# Reading the interface between a minibinder and a Cryobacterium RNA-binding protein

The starting design is a helical minibinder of 82 residues, set against an RNA-binding protein from Cryobacterium. Every structure here is a computational prediction, and every effect is calculated at the binding interface rather than measured.

Target sequence: MHAEITTLPPLVFGEPGEFRELMVALVMSGAKTGSSNLRVAYEMTGEALPEAGSRYALVDSGDFRVAVIEVLEVVETTAAEATLELARHESPTLEHWRTVHRDYWETLVPAIRTYLDDPDWQLTDAEPVISKVFRVV

Starting binder sequence: GYPKHARRMAELLDNGIIPSDKEIDDFVKELKEIHGLSEDDYKQLKKIVMLFAKNPEHYNMQFSDFKEFYEFLLLVIEALKK

The predicted pose of the binder on its target:
Amino acid sequence: MHAEITTLPPLVFGEPGEFRELMVALVMSGAKTGSSNLRVAYEMTGEALPEAGSRYALVDSGDFRVAVIEVLEVVETTAAEATLELARHESPTLEHWRTVHRDYWETLVPAIRTYLDDPDWQLTDAEPVISKVFRVV
Amino acid sequence: GYPKHARRMAELLDNGIIPSDKEIDDFVKELKEIHGLSEDDYKQLKKIVMLFAKNPEHYNMQFSDFKEFYEFLLLVIEALKK
């Protein structure tokens, strides 16, 4: 099990620092069981979409691989359509989930405009979102 | 009401005061004893409490008051015990 952790794709929450450490701690405790990103963000970075059964190495701020994460379910949704049930994997309320993700995804807009060659592209609540539901192995 | 150290934490956090390391440690040890946490679970809970209590930006983004934080910590404890 742990021998394969060095070859798994990384699961990384933001830049090194207290936010990443908080996210890592919440995942390690079992209190955080989900992660969401725009479909276009996966496309832009060339990152493979998650699939049920896929495994990742959870990465801390020291770049150590501290746990194996297994995807249980992948949900395609939008900010407008996201349910509380889905959002509660990573946020206390649907409103918090939407605010945190909109704020983060807005920072990506310049890169997305470049990727799509569309300088007028804007983030809306209808943009496709890929959510993974997971557990620590 | 809250146990002694939880009440102290509520006073501090609801008034926007960053608790000291000792105040946090007393609070988490109280939770450890009340909920019968293992040493490993206690260490994980302490890390989470420290990361929220020492970082008002993260705390205030997620919690409106200490009651919400305390209820969240009960969910963390339940997750740790699984």
């Amino acid at each position: 099990m742990h021998a394969e952790i060095t070859t798994l794709p990384p699961l990384v929450f933001g830049e090194p620092g207290e936010f990443r450490e908080l996210m890592v701690a919440l995942v390690m405790s079992g209190a955080k069981t989900g992660s969401s990103n725009l479909r276009v963000a996966y496309e832009m970075t060339g990152e493979a979409l998650p699939e049920a059964g896929s495994r990742y190495a959870l990465v801390d701020s020291g770049d150590f691989r501290v746990a194996v994460i297994e995807v249980l379910e992948v949900v395609e949704t939008t900010a407008a359509e996201a349910t509380l049930e889905l959002a509660r994997h990573e946020s206390p309320t649907l409103e918090h989930w939407r605010t945190v993700h909109r704020d983060y995804w807005e920072t990506l807009v310049p890169a997305i405009r470049t990727y799509l060659d569309d300088p007028d592209w804007q983030l809306t609540d209808a943009e496709p979102v890929i959510s993974k539901v997971f557990r620590v192995v | 009401g809250y146990p002694k150290h939880a009440r102290r934490m509520a006073e501090l956090l609801d008034n926007g005061i960053i608790p000291s390391d000792k105040e946090i440690d007393d609070f988490v040890k109280e939770l450890k004893e009340i909920h019968g946490l293992s040493e490993d679970d206690y260490k994980q809970l302490k890390k989470i409490v420290m990361l929220f209590a020492k970082n008002p930006e993260h705390y205030n983004m997620q919690f409106s008051d200490f009651k919400e934080f305390y209820e969240f910590l009960l969910l963390v404890i339940e997750a740790l015990k699984k």

Three binder helices meet the target. On helix 3, I48, L51 and F52 lie along the target helix bearing E21, L22, A25 and L26, while K47 forms a salt bridge with target E21. On helix 4, H58 rests against target F19 and L22, M61 against target H96, and Q62 against target P92. On helix 5, F72 meets target L26, while A79 and L80 reach target G30 and S29, where the target helix gives way to a loop.

Each candidate makes one edit to the binder and is compared with the parent, the best design so far.

## Along the target helix

Problem: Does L51A weaken the interaction between the binder and the target?

Solution: Yes, the predicted interaction is far weaker. Binder L51, on helix 3, rests against target E21 and L22. With alanine there, the binder can no longer be placed reliably. A methyl group probably leaves uncovered the nonpolar surface that leucine buries.

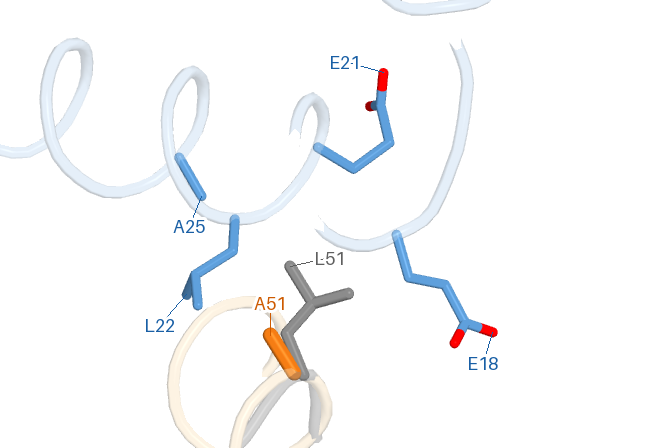
L51A laid onto the parent's pose near target E18, E21, L22 and A25, with the old side chain gray, the new one orange and target residues blue. Dashes in these pictures mark polar contacts in a single prediction; some don't hold up in repeat predictions, and the text doesn't count them.

Problem: Is L80Q a neutral change as far as binding goes?

Solution: No, it's predicted to be highly detrimental. Binder L80, on helix 5, leans on target S29, and the glutamine candidate has no dependable binding position. A polar partner might seem to suit serine, but this contact appears to rely on leucine's shape and hydrophobicity.

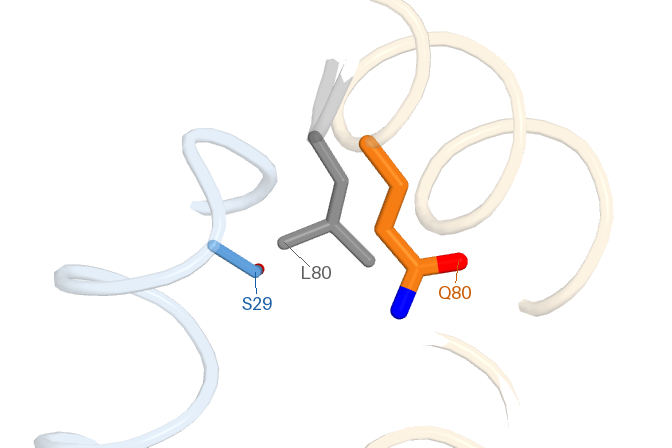
L80Q beside target S29.

Problem: Does L51E improve binding, or is it a liability?

Solution: It's a serious liability in the prediction. Leucine's contacts with target E21 and L22 give way to an uncertain placement. Glutamate would put a negative charge beside both an acidic residue and a hydrophobic one, which is likely unfavorable on each count.

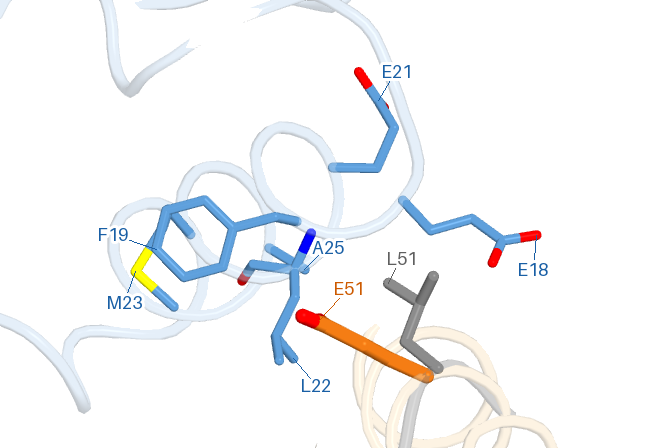
L51E laid onto the parent's pose, with target E18, E21, L22 and A25 among its neighbors.

## Around target H96 and R88

Problem: Does S64D weaken the interaction?

Solution: No, the modelled interaction tightens, and this candidate becomes the parent. Binder S64 sits in a loop with no lasting target contact, whereas aspartate grazes target H96. Elsewhere, binder H58 gains contact with target E18, and binder V76 with target A31. Binder Q62 trades its contact with target P92 for a backbone hydrogen bond to target H96. The benefit may come from these wider adjustments as much as from placing a carboxylate near histidine.

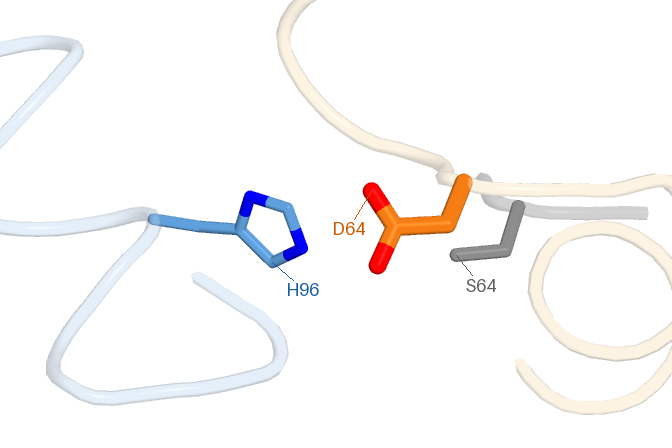
S64D beside target H96.

Problem: Is F63D neutral for binding?

Solution: No, it's computed to be very harmful. Binder F63, in the same loop, only brushes target H96, and aspartate keeps no regular contact. Yet the whole binder shifts. It loses the K47 salt bridge to target E21, the M61 contact with target V100 and the Q62 hydrogen bond to target H96, although its F72 now reaches target P92. The ring may help hold the loop in shape, so a faint contact doesn't make a residue dispensable.

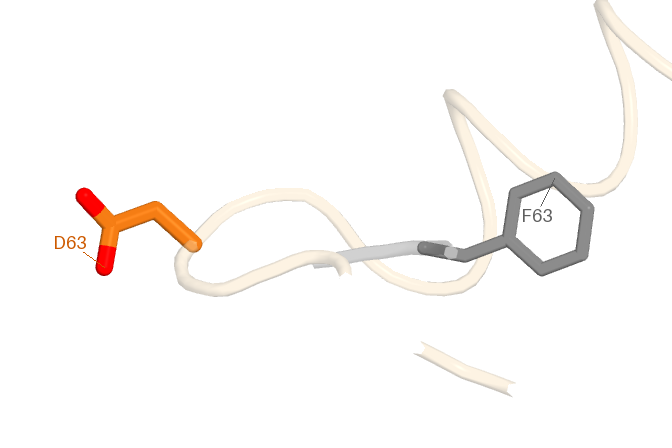
F63D with the two binders superimposed and no target residue near enough to draw.

Problem: Does L75R improve binding, or is it a liability?

Solution: It improves predicted binding, and R75 joins D64 in the parent. Leucine at this helix 5 position has no consistent target contact, while the longer arginine just reaches target R88. So light a touch between two positive residues doesn't by itself explain the gain.

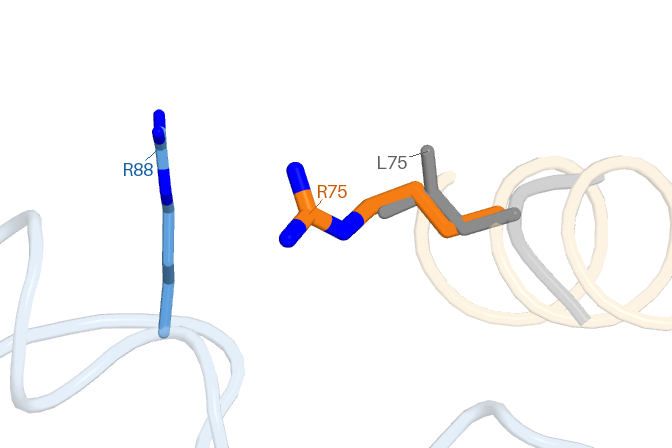
L75R beside target R88.

## The two ends of the target helix

Problem: Does A79S weaken the interaction?

Solution: Yes, it greatly weakens the modelled interaction. Binder A79, on helix 5, sits against target G30, and the serine candidate finds no reliable fit. Glycine lets a partner come very close to the backbone, where an added hydroxyl may be crowded or buried without a hydrogen bond.

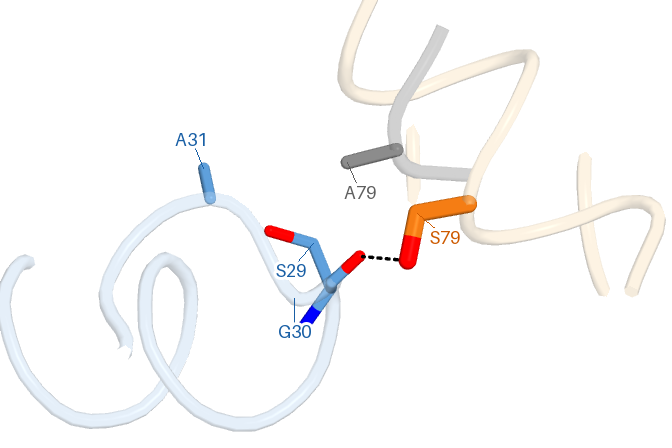
A79S near target S29, G30 and A31.

Problem: Is H58Y a neutral change?

Solution: No, it's predicted to be strongly detrimental. Binder H58, on helix 4, lies against target E18 and F19 in the parent. With tyrosine, the arrangement of the complex becomes uncertain. The larger rigid ring may not fit the space that histidine occupies.

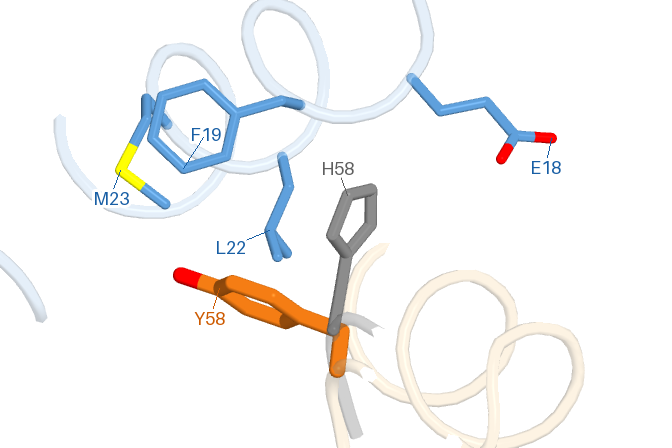
H58Y near target E18, F19, L22 and M23.

Problem: Does H58M help binding, or is it a liability?

Solution: Neither; it's about neutral in the prediction, so the parent keeps histidine. Methionine preserves the contacts with target E18 and F19 and adds target L22, while binder N55 gains a hydrogen bond to target E18. A flexible chain seems to adapt where tyrosine cannot, but extra contacts need not bring a net gain.

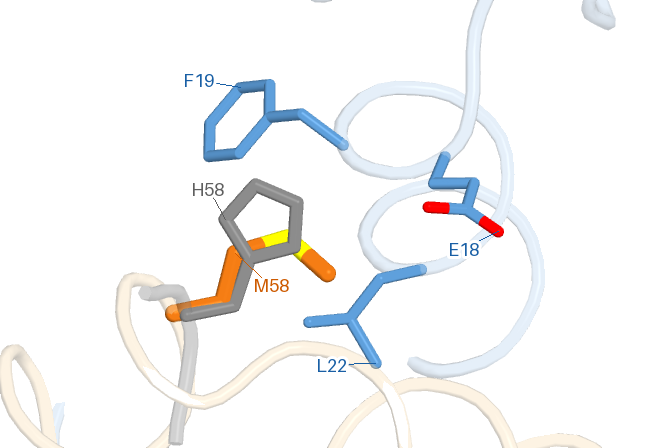
H58M near target E18, F19 and L22.

Problem: Does L80Y weaken the interaction?

Solution: Yes, computed binding falls sharply. Replacing the leucine that meets target S29 leaves the binder without a well-defined position. Together with glutamine, tyrosine suggests that size alone can't stand in for a branched aliphatic chain.

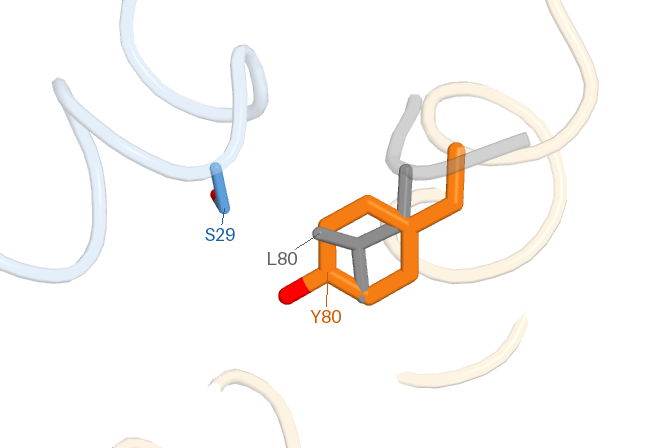
L80Y laid onto the parent's pose beside target S29.

Problem: Is A79W neutral as far as binding goes?

Solution: No, it's very detrimental to predicted binding. Alanine's contact with target G30 disappears, and the binder adopts a different pose. There, tryptophan lies against target L22, M23 and H96 and makes a backbone hydrogen bond to that histidine. The ring probably has no room at the original site, and its new contacts don't compensate.

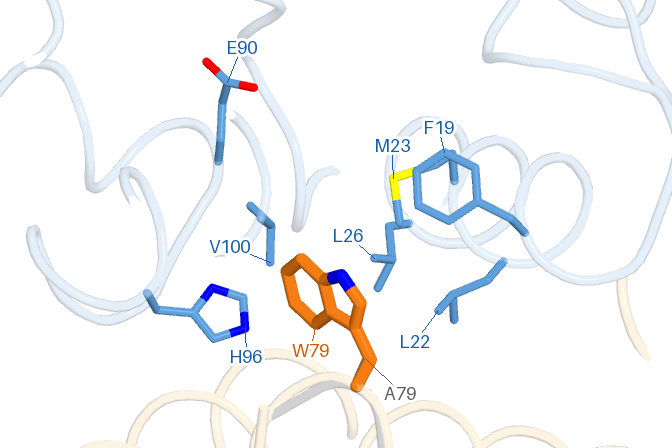
A79W with the two binders superimposed, showing target residues including L22, M23 and H96.

Problem: Does V76F improve binding, or is it a liability?

Solution: It's a major predicted liability. Binder V76, on helix 5, nestles against target A31, just past the target helix. The phenylalanine candidate can't be positioned with any certainty, plausibly because its ring pushes the two surfaces apart.

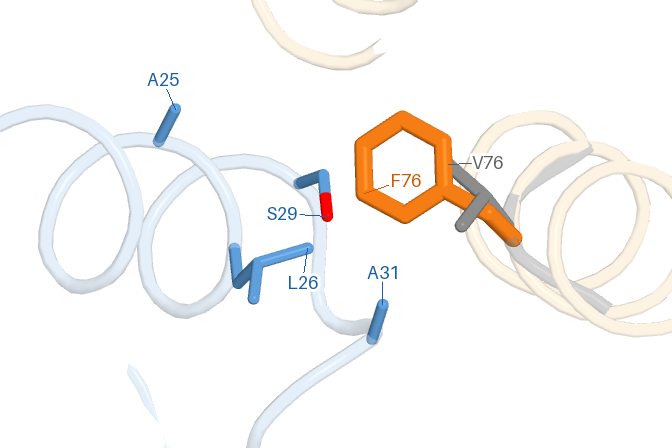
V76F laid onto the parent's pose near target A25, L26, S29 and A31.

Problem: Does L51N weaken the interaction?

Solution: Yes, the modelled interaction is much weaker. Binder L51 now touches target E18 as well as E21 and L22, and asparagine yields no trustworthy arrangement. Since asparagine is roughly leucine's size, the alanine, glutamate and asparagine results together suggest a need for both bulk and hydrophobicity.

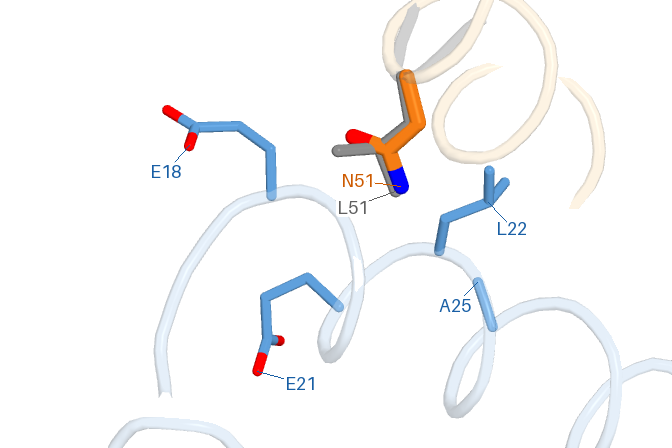
L51N laid onto the parent's pose near target E18, E21, L22 and A25.

Problem: Is V76Q a neutral change?

Solution: No, it's expected to harm binding badly. Valine's contact with target A31 gives way to an unsettled placement. Glutamine and phenylalanine differ in polarity, but both reach farther than valine, which points to limited room.

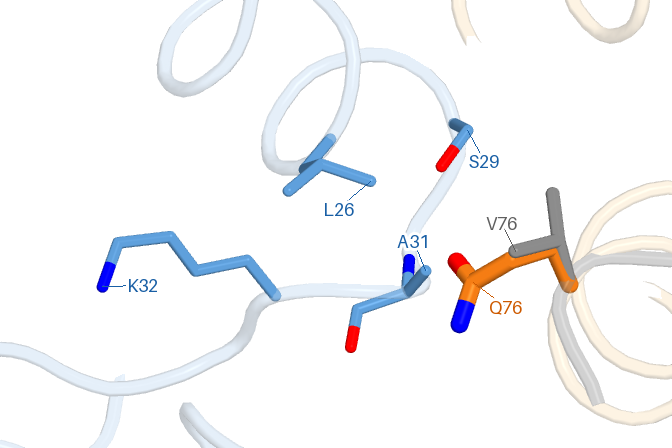
V76Q laid onto the parent's pose near target L26, S29, A31 and K32.

## Across the site, from target H96 to S29

Problem: Does D64N improve binding, or is it a liability?

Solution: It's a large liability in the prediction, so D64 stays. Asparagine grazes target H96 just as aspartate does, but binder E68 loses its hydrogen bond to that histidine, and binder N55 loses contact with target E18. Both serine and asparagine fare worse than aspartate, suggesting that the negative charge matters.

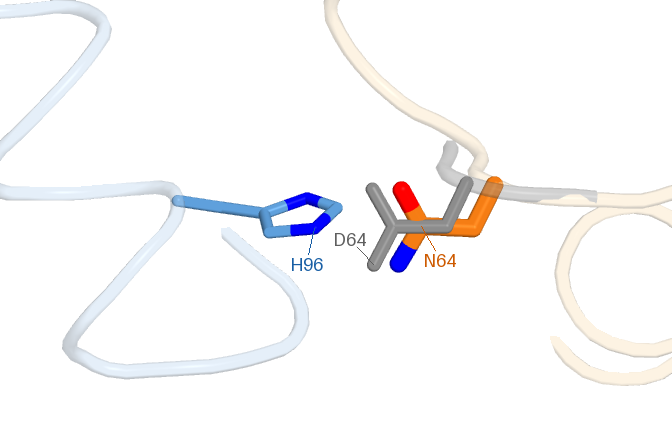
D64N beside target H96.

Problem: Does L80H weaken the interaction?

Solution: Yes, it severely weakens the predicted interaction. With histidine replacing the leucine against target S29, the binder's position is again unclear. Glutamine, tyrosine and histidine all add polarity and change the shape, and either could be responsible.

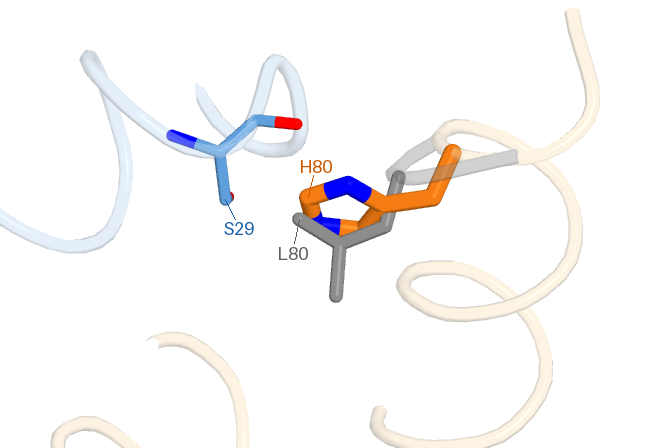
L80H laid onto the parent's pose beside target S29.

Problem: Is Q62F neutral for binding?

Solution: No, it's predicted to be beneficial, and the edit is kept. Binder Q62, on helix 4, makes a backbone hydrogen bond to target H96. Phenylalanine retains that bond and adds contacts with target M23, L26 and P92. The ring probably suits this nonpolar patch better than an amide does.

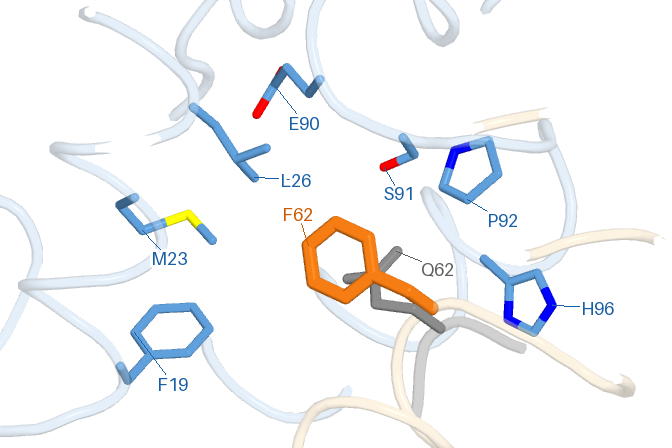
Q62F among target residues including M23, L26, P92 and H96.

## The interface as a whole

The best design carries S64D, L75R and Q62F, and its predicted binding is far better than that of the starting design.

Final binder sequence: GYPKHARRMAELLDNGIIPSDKEIDDFVKELKEIHGLSEDDYKQLKKIVMLFAKNPEHYNMFFDDFKEFYEFLLRVIEALKK

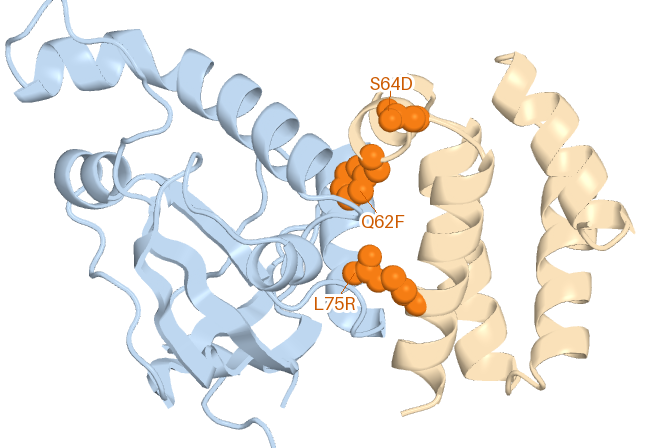
The final complex, with the target pale blue, the binder pale orange and the side chains changed by S64D, L75R and Q62F as orange spheres.

The predictions favor a hydrophobic center, with binder I48, L51, F52, F62 and F72 covering target L22, M23, A25, L26 and P92. Binder position 51 prefers leucine to small or polar replacements, and position 62 benefits from an aromatic ring. Beside target E18 and F19, binder position 58 accepts histidine or methionine but not tyrosine.

Where the target helix ends, they favor a close aliphatic fit: binder V76 against target A31, binder A79 against target G30, and binder L80 against target S29. Larger or more polar side chains are best avoided at these positions.

Around target H96, they favor hydrogen bonds from binder E68 and the backbones of binder M61 and F62. Binder position 75 does better with arginine, which in the final design hydrogen bonds to the backbone of target R88 despite their like charges. In the binder's loop, the predictions favor a negative charge at position 64, while position 63 should keep its phenylalanine and avoid aspartate.